The target was a YjgF-like protein from leotiomyceta.

Target sequence: MSGTSKNQTFNPPGHDTWSPTYSHISSTPISATHKLISFAGQVGGNSTTRHVPGTLGEQVTLALSNVDRCMAAAGATKADIIQIRQYVVNLLPQDPVRAKLYTEWLGDAVKPPSTLIGVQSLAAPELLYEIEVVAVVESGRG

Starting antibody Fv, numbered sequentially along each chain: VH: QVQLVQSGAEVKKPGASVKVSCKAFGYTFTYSVIHWVRQAPGQGLEWVGWIITGNGKTNYAQKFQGRVTMTRDTSISTAYMELSRLRSDDTAVYYCARSGVWLLYWYIWGQGTMVTVSS VL: DIQMTQSPSSVSASVGDRVTIACRASESISNHLNWYQQRPGKAPQLLIYATNRLQSGVPSRFSGSGSGTDFTLTINSLQPEDFATYYCQQRGDVSYTFGGGTKLEIK

Computed backbone of the complex, before any changes:
């Protein structure tokens, strides 16, 4: 029972990576019934058109939609999330736009451990927001 | 040394096609995007389109849809732009320019390729 | 496509002068505006990105400002090597549009 043949990486249909150096999703069995899903950080841009919206709100909305797309491709729901990290360029003490959109996106899901960090920049100067998610998903049924 | 080296000048008749090459040196070719921009004599800059060199996907300016094809050959680190059904107003210098995969800014440009379309 | 209107189309100035070049977008482009310098007979070179960020190696006499639809490039203490044509470029939608250019001539 080697773990080397069980790890899989893949991308959601229609959601390309920005570069050839990574995958959006890594899926690794951790037991007979569960798998660990690691998601690449999601930014507020459309990787097919390469468009990045100009406002934080638009970028947060799009980044969360990209998370939804990655989770759907991995068979994960928000209830399966075990860790969230959020990165905001020049995060202010009051960050109502991001907070409102994130809270609405999370909804009634169990609140996972979360890190919120202000950063000076992301991978490109137009990027304002990035979110990183880890999930544990039941492989089938009990 | 990072650089882009383009193919030589071309003279074409109306109705013909031209294929301009852009060879990359000094970086990993597939980690970037190549843009094509043209400049008619005495005129400003006009974006033609881009190609993501890692996966070959393209985006063309509306004006050139149906007449331009951008390709690349990763084995020789070379991007190509082919423009068909040439007209006299396609006479221009054609530049390739490199950006990173985020498409934000273009700091490495080729030397330009003059394409002259005359009857 | 977003249209970029650049003014003036040309300007004459002396070494040491302050020069300001304007660029207007037909729609808001946030801070998604770049400036390029093109010397005669040469390819364009990136000068400023994201409205006000200087590319590596660009002298501090160059600066950019603006947001939304109205942007400026300023050259303080003009030098002889600044003789060139300057272009703004928008990245506010899926296409890339350049302004018409401003030719800077040194008296």

All structures and binding outcomes described here were computed, not measured.

The first mutant changed light glycine 92, which only grazed target His51, to methionine. The modelled interface was more stable, and this mutant became the incumbent. Light Met92 made a backbone hydrogen bond to target His51, so the gain may have come from the way the loop sat more than from the side chain.

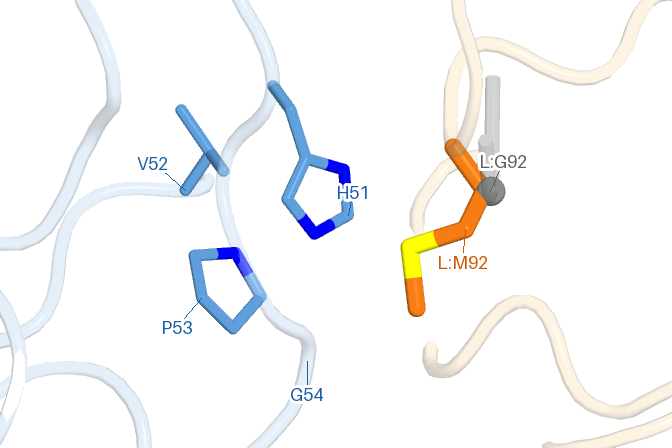
Light glycine 92 to methionine beside target His51, Val52, Pro53 and Gly54, with the old residue gray, the new orange and the target blue. Throughout, dashed lines are the polar contacts of just the one model drawn; the text goes by what most predictions agree on, which may be fewer bonds.

The next mutant changed heavy tyrosine 31 to glycine and heavy lysine 57 to histidine. The tyrosine had rested on target Pro20 and Thr21, and the lysine had formed a salt bridge with target Asp16. Predicted affinity fell sharply, and the incumbent stayed. The complex could not be modelled reliably. Losing the ring, the charge pair or both could have been responsible.

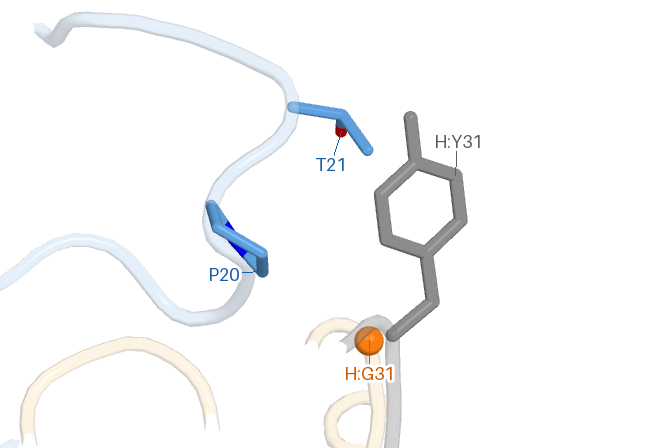
Heavy tyrosine 31 to glycine, with target Pro20 and Thr21.

Heavy tyrosine 31 to methionine was then paired with light histidine 32 to tyrosine. The original residues had touched target Pro20 and Thr21, and Val52 and Glu126, respectively. Computed binding badly underperformed the incumbent's. No dependable binding arrangement emerged, and neither change could be blamed separately.

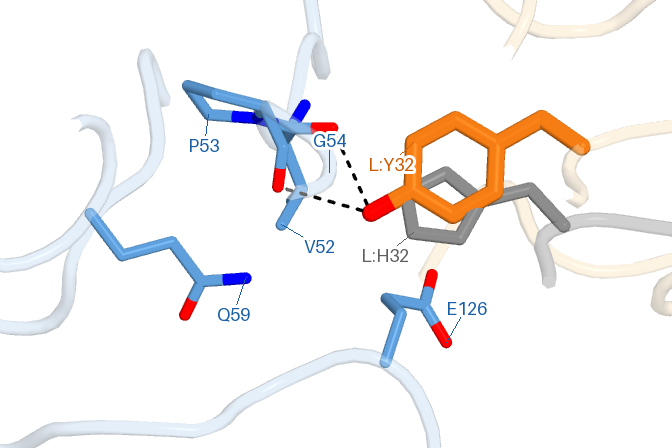
Light histidine 32 to tyrosine, near target Val52, Gly54 and Glu126.

Another mutant combined heavy glycine 54 to phenylalanine with light arginine 91 to tyrosine. Neither old residue had a consistent target contact in the incumbent. Together the changes greatly improved predicted affinity, and both were carried forward. Heavy Phe54 lay against target Trp18, Ser19 and Pro20, while light Tyr91 pressed against target Glu126 and hydrogen-bonded to it. Heavy Val33 also reached target Arg50, and heavy Trp102 traded target Val43 for Tyr22. Covering the target's nonpolar rings and giving its carboxylate a hydroxyl partner could each have helped.

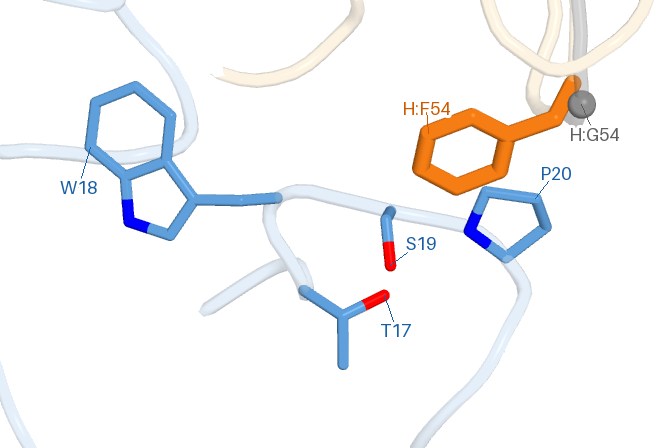
Heavy glycine 54 to phenylalanine, with target Thr17, Trp18, Ser19 and Pro20.

Heavy valine 101, which contacted target Trp18 and Ser19 and made a backbone hydrogen bond to target Arg50, was changed to tyrosine. The computed verdict was detrimental, so valine stayed. Tyrosine kept those contacts, but heavy Trp102 lost target Tyr22 and heavy Leu104 lost target Glu126, while heavy Leu103 gained target Ala124. The larger side chain may have displaced its neighbours.

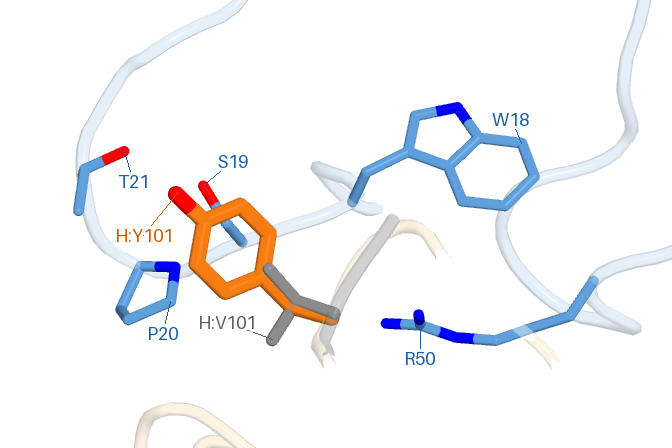
Heavy valine 101 to tyrosine, near target Trp18, Ser19 and Arg50.

Heavy tryptophan 102, nestled among target Trp18, Tyr22, Ala123 and Leu127, was changed to isoleucine. The interface was predicted to be less stable, and the change was dropped. Isoleucine reached only target Ala123 and Ala124, and heavy Val33 parted from target Arg50. A smaller hydrophobic group apparently could not span this pocket.

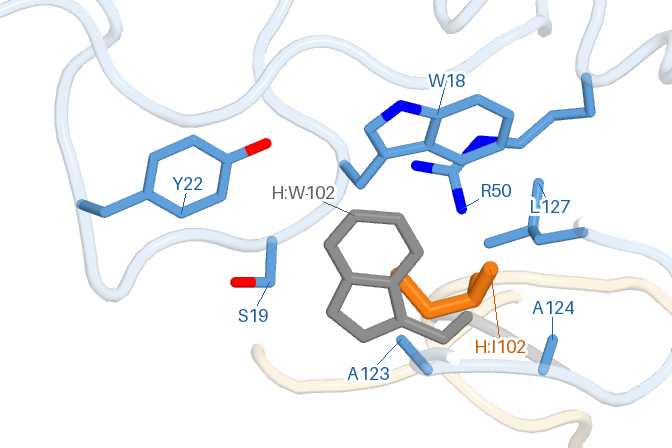
Heavy tryptophan 102 to isoleucine, among target Trp18, Tyr22, Ala123, Ala124 and Leu127.

Heavy isoleucine 52 to histidine came with light tyrosine 96 to threonine. The isoleucine had leaned on target Arg50, and the tyrosine had just brushed target Thr49. Expected affinity dropped steeply, leaving the incumbent in place. There was no trustworthy structure to interpret, so disturbed packing around target Arg50 remained only a possibility.

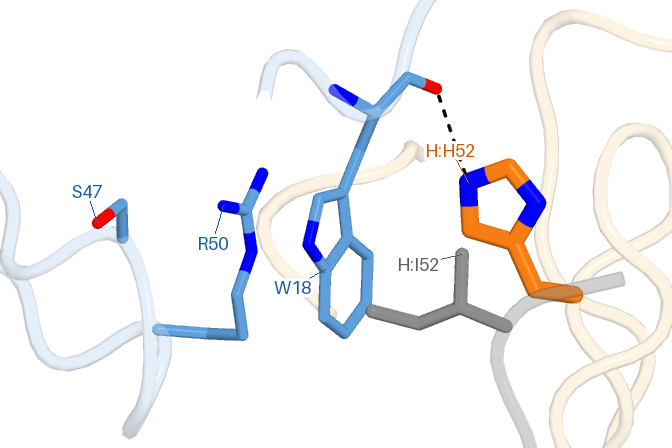
Heavy isoleucine 52 to histidine, with target Trp18, Ser47 and Arg50.

The following mutant changed heavy glycine 100 to glutamate and light tyrosine 96 to arginine. These positions had marginal contact with target Arg50 and Thr49, respectively. Modelled binding paralleled that of the incumbent, which was retained. Heavy Glu100 stayed marginal. Light Arg96 hydrogen-bonded to the backbone of target Arg50 but brought like charges together. Repulsion may have offset that bond and some added packing elsewhere.

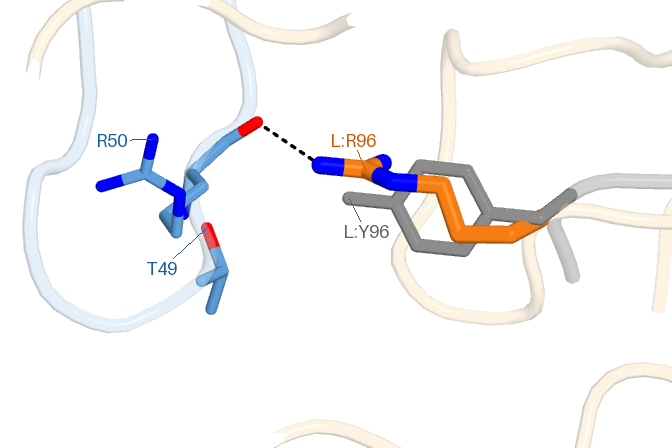
Light tyrosine 96 to arginine, with target Thr49 and Arg50.

Heavy leucine 104, which lay against target Val52 and Glu126, was changed to histidine. Predicted affinity was conserved, and the incumbent stood. Histidine contacted target Arg50 instead and hydrogen-bonded to its backbone, while heavy Trp102 gained target Val43 and heavy Leu103 gained target Ala124. The new contacts seemed to be worth about as much as the old.

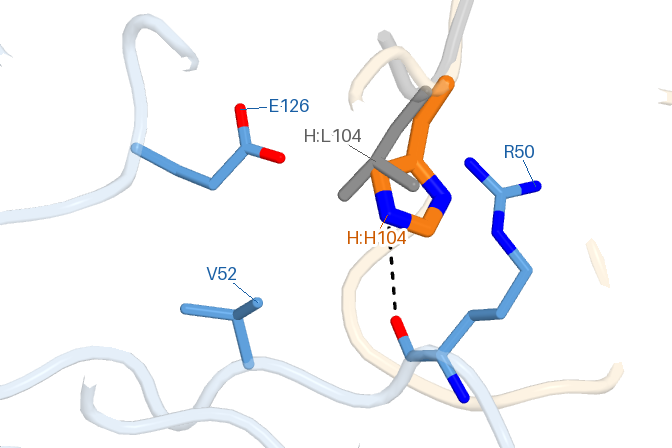
Heavy leucine 104 to histidine, with target Arg50, Val52 and Glu126.

Light methionine 92, with its backbone hydrogen bond to target His51, was changed back to glycine. The reversal was computed to be inconsequential, and methionine stayed. Glycine again only skimmed target His51. The earlier advantage may have mattered less with heavy Phe54 and light Tyr91 present, although the contacts did not explain the difference.

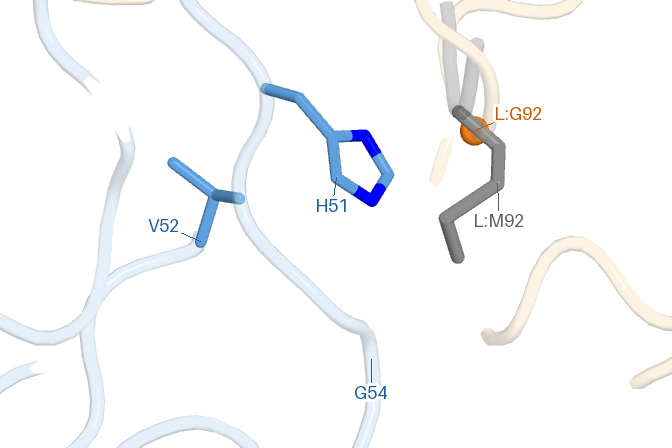
Light methionine 92 to glycine, with target His51, Val52 and Gly54.

Light arginine 53, which rested on target Pro125, was changed to leucine. The modelled interface was about as stable as before, and arginine was kept. Leucine scarcely reached the proline, suggesting that this contact contributed little.

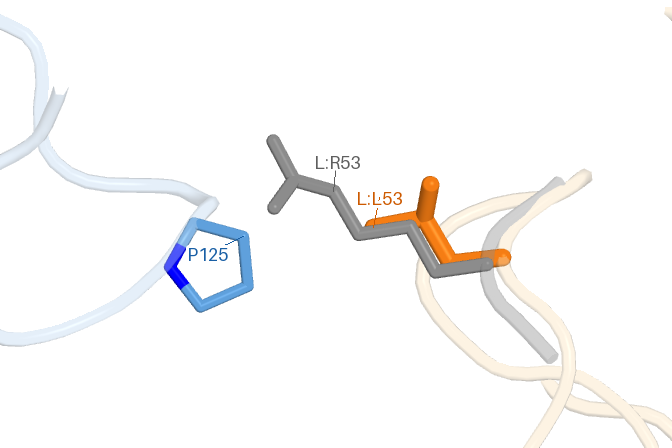
Light arginine 53 to leucine, beside target Pro125.

Heavy leucine 104 to histidine returned alongside heavy tyrosine 107 to aspartate. The leucine had touched target Val52 and Glu126, whereas the tyrosine had no lasting target contact. Predicted affinity rose, and the pair entered the incumbent. Heavy His104 engaged target Arg50, with the same neighbouring gains as when tried alone, and heavy Asp107 found no steady partner on the target. Since histidine alone had been neutral, aspartate probably helped, either independently or together with it. The contacts did not show how.

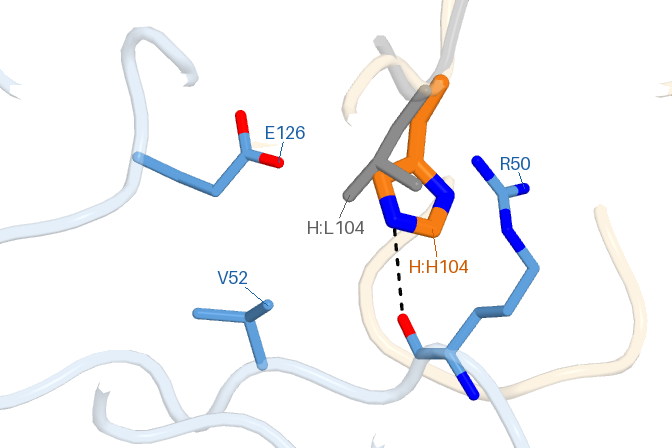
Heavy leucine 104 to histidine in the paired mutant, with target Arg50, Val52 and Glu126.

Heavy leucine 103 to phenylalanine was combined with light serine 30 to asparagine. The leucine had touched target Ala124 and made a backbone hydrogen bond to target Arg50, and the serine had bonded to the backbone of target Gly54. The mutant underperformed the incumbent in predicted binding and was set aside. Those contacts survived and heavy Phe103 added target Pro125, but heavy Trp102 lost target Tyr22. Extra bulk may have shifted the tryptophan, though a cost from light Asn30 could not be excluded.

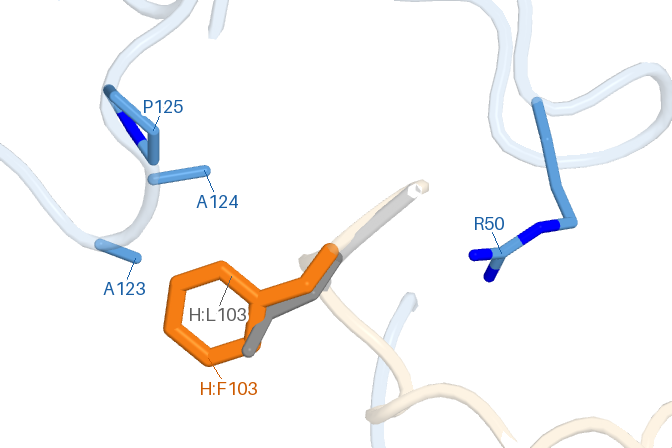
Heavy leucine 103 to phenylalanine, with target Arg50, Ala123, Ala124 and Pro125.

Heavy valine 101, still engaging target Trp18, Ser19 and Arg50, was changed to methionine. Expected affinity was compromised, and valine remained. Methionine preserved the local contacts and light Met92 gained target Gly54, but heavy Trp102 lost target Tyr22. Target Arg50 also lost its packing with heavy Val33 and its hydrogen bond with heavy Leu103. As with tyrosine, a larger residue seemed to unsettle the loop.

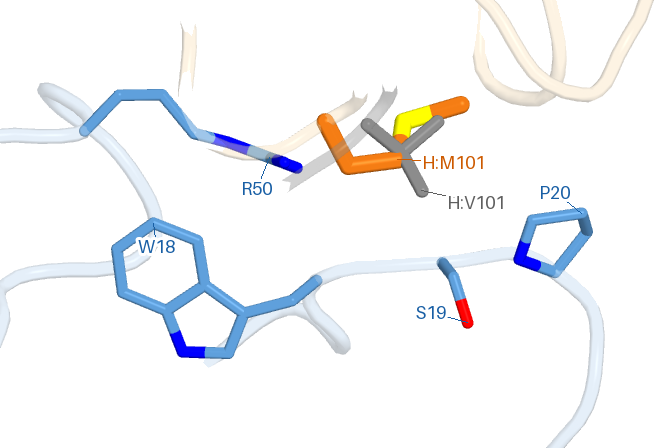
Heavy valine 101 to methionine, with target Trp18, Ser19, Pro20 and Arg50.

Heavy valine 101 to aspartate was paired with light methionine 92 to threonine. The valine had those same partners, and the methionine had its backbone bond to target His51. The computed verdict was strongly detrimental, and neither change was kept. Light Thr92 retained its bond. Heavy Asp101 hydrogen-bonded to target Ser19 but left Trp18, and heavy Val33 and Leu103 again lost their interactions with target Arg50. Placing a charge where valine had covered an aromatic ring was a plausible cause, though it was not tested alone.

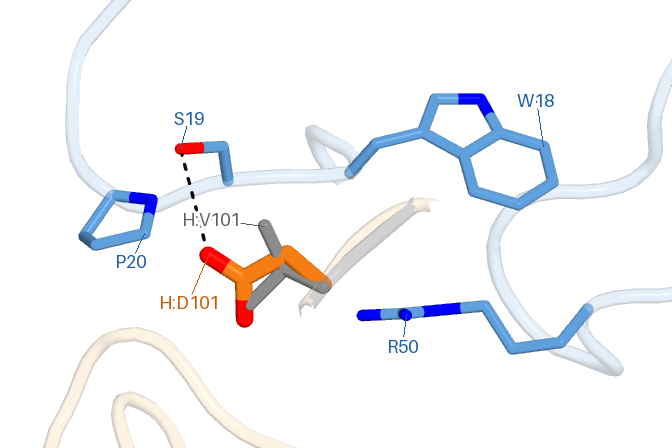
Heavy valine 101 to aspartate, with target Trp18, Ser19, Pro20 and Arg50.

Heavy glycine 100 to alanine came with light tyrosine 96 to asparagine. Both old residues had only grazed target Arg50. The predicted interface was less stable, so the incumbent held. Heavy Ala100 remained peripheral and light Asn96 had no consistent contact. Heavy His104 gained a hydrogen bond to target Glu126 but stopped packing against target Arg50. Either change might have altered the support for the heavy CDR3 loop.

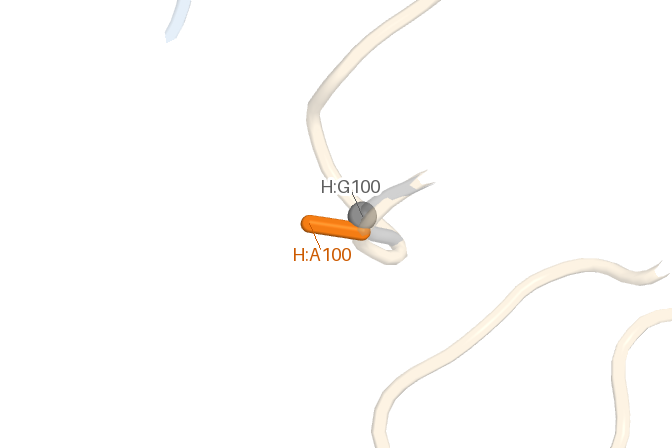
Heavy glycine 100 to alanine, with no target residue near enough to draw.

Heavy tryptophan 102, now surrounded by target Trp18, Tyr22, Val43, Ala123 and Leu127, was changed to phenylalanine. Predicted affinity fell, and tryptophan stayed. The smaller ring lost target Tyr22 and Val43 while keeping the rest. Together with the isoleucine result, this suggested that the pocket needed tryptophan's full reach.

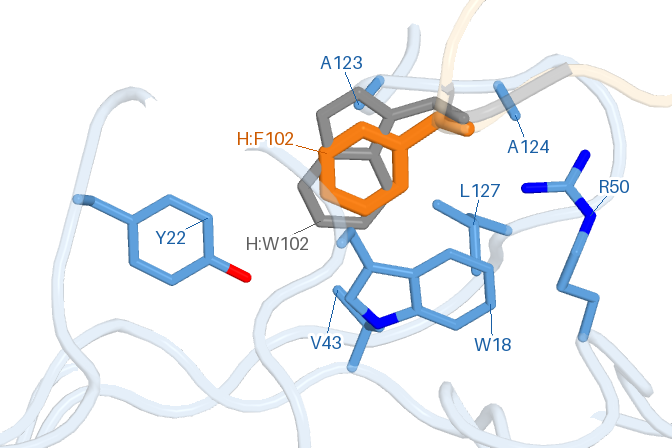
Heavy tryptophan 102 to phenylalanine, among target Trp18, Tyr22, Val43, Ala123 and Leu127.

The best design carried heavy Phe54, His104 and Asp107 with light Tyr91 and Met92. Its interface was modelled confidently, and its predicted binding was far better than that of the starting antibody.

Final sequence: VH: QVQLVQSGAEVKKPGASVKVSCKAFGYTFTYSVIHWVRQAPGQGLEWVGWIITFNGKTNYAQKFQGRVTMTRDTSISTAYMELSRLRSDDTAVYYCARSGVWLHYWDIWGQGTMVTVSS VL: DIQMTQSPSSVSASVGDRVTIACRASESISNHLNWYQQRPGKAPQLLIYATNRLQSGVPSRFSGSGSGTDFTLTINSLQPEDFATYYCQQYMDVSYTFGGGTKLEIK

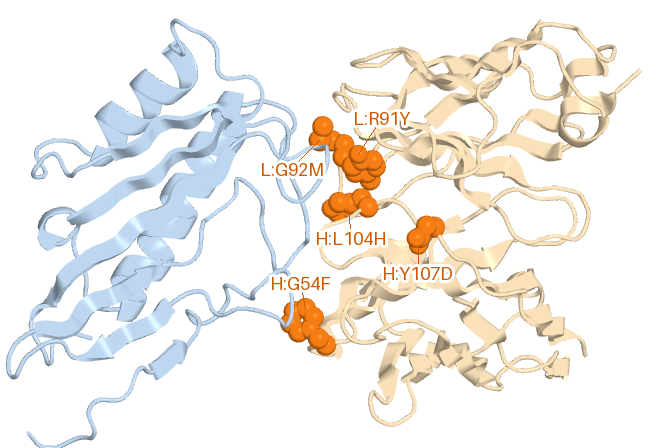
The whole final complex, with the target pale blue, the binder pale orange and side chains that differ from the start as orange spheres.

The predictions favored an interface centred on heavy CDR3: compact, nonpolar valine at heavy 101 against target Trp18, tryptophan at heavy 102 reaching from target Tyr22 to Leu127, and leucine at heavy 103. Target Arg50 was held by hydrogen bonds from this loop and by packing from heavy Val33, Trp50 and Ile52. The largest gain came jointly from aromatic residues at heavy 54, over target Trp18 to Pro20, and light 91, hydrogen-bonded to target Glu126. Histidine at heavy 104 was favored when accompanied by aspartate at heavy 107. Light 53 was tolerant, as was light 92 once the aromatic pair was present.

The predictions disfavored larger side chains at heavy 101, probably a negative charge there too, and smaller ones at heavy 102. On the weaker evidence of paired changes, they favored keeping the heavy Tyr31 ring on target Pro20, the heavy Lys57 charge beside target Asp16, and nonpolar heavy Ile52. New contacts were not worth having when they came with a poorer fit around heavy Trp102.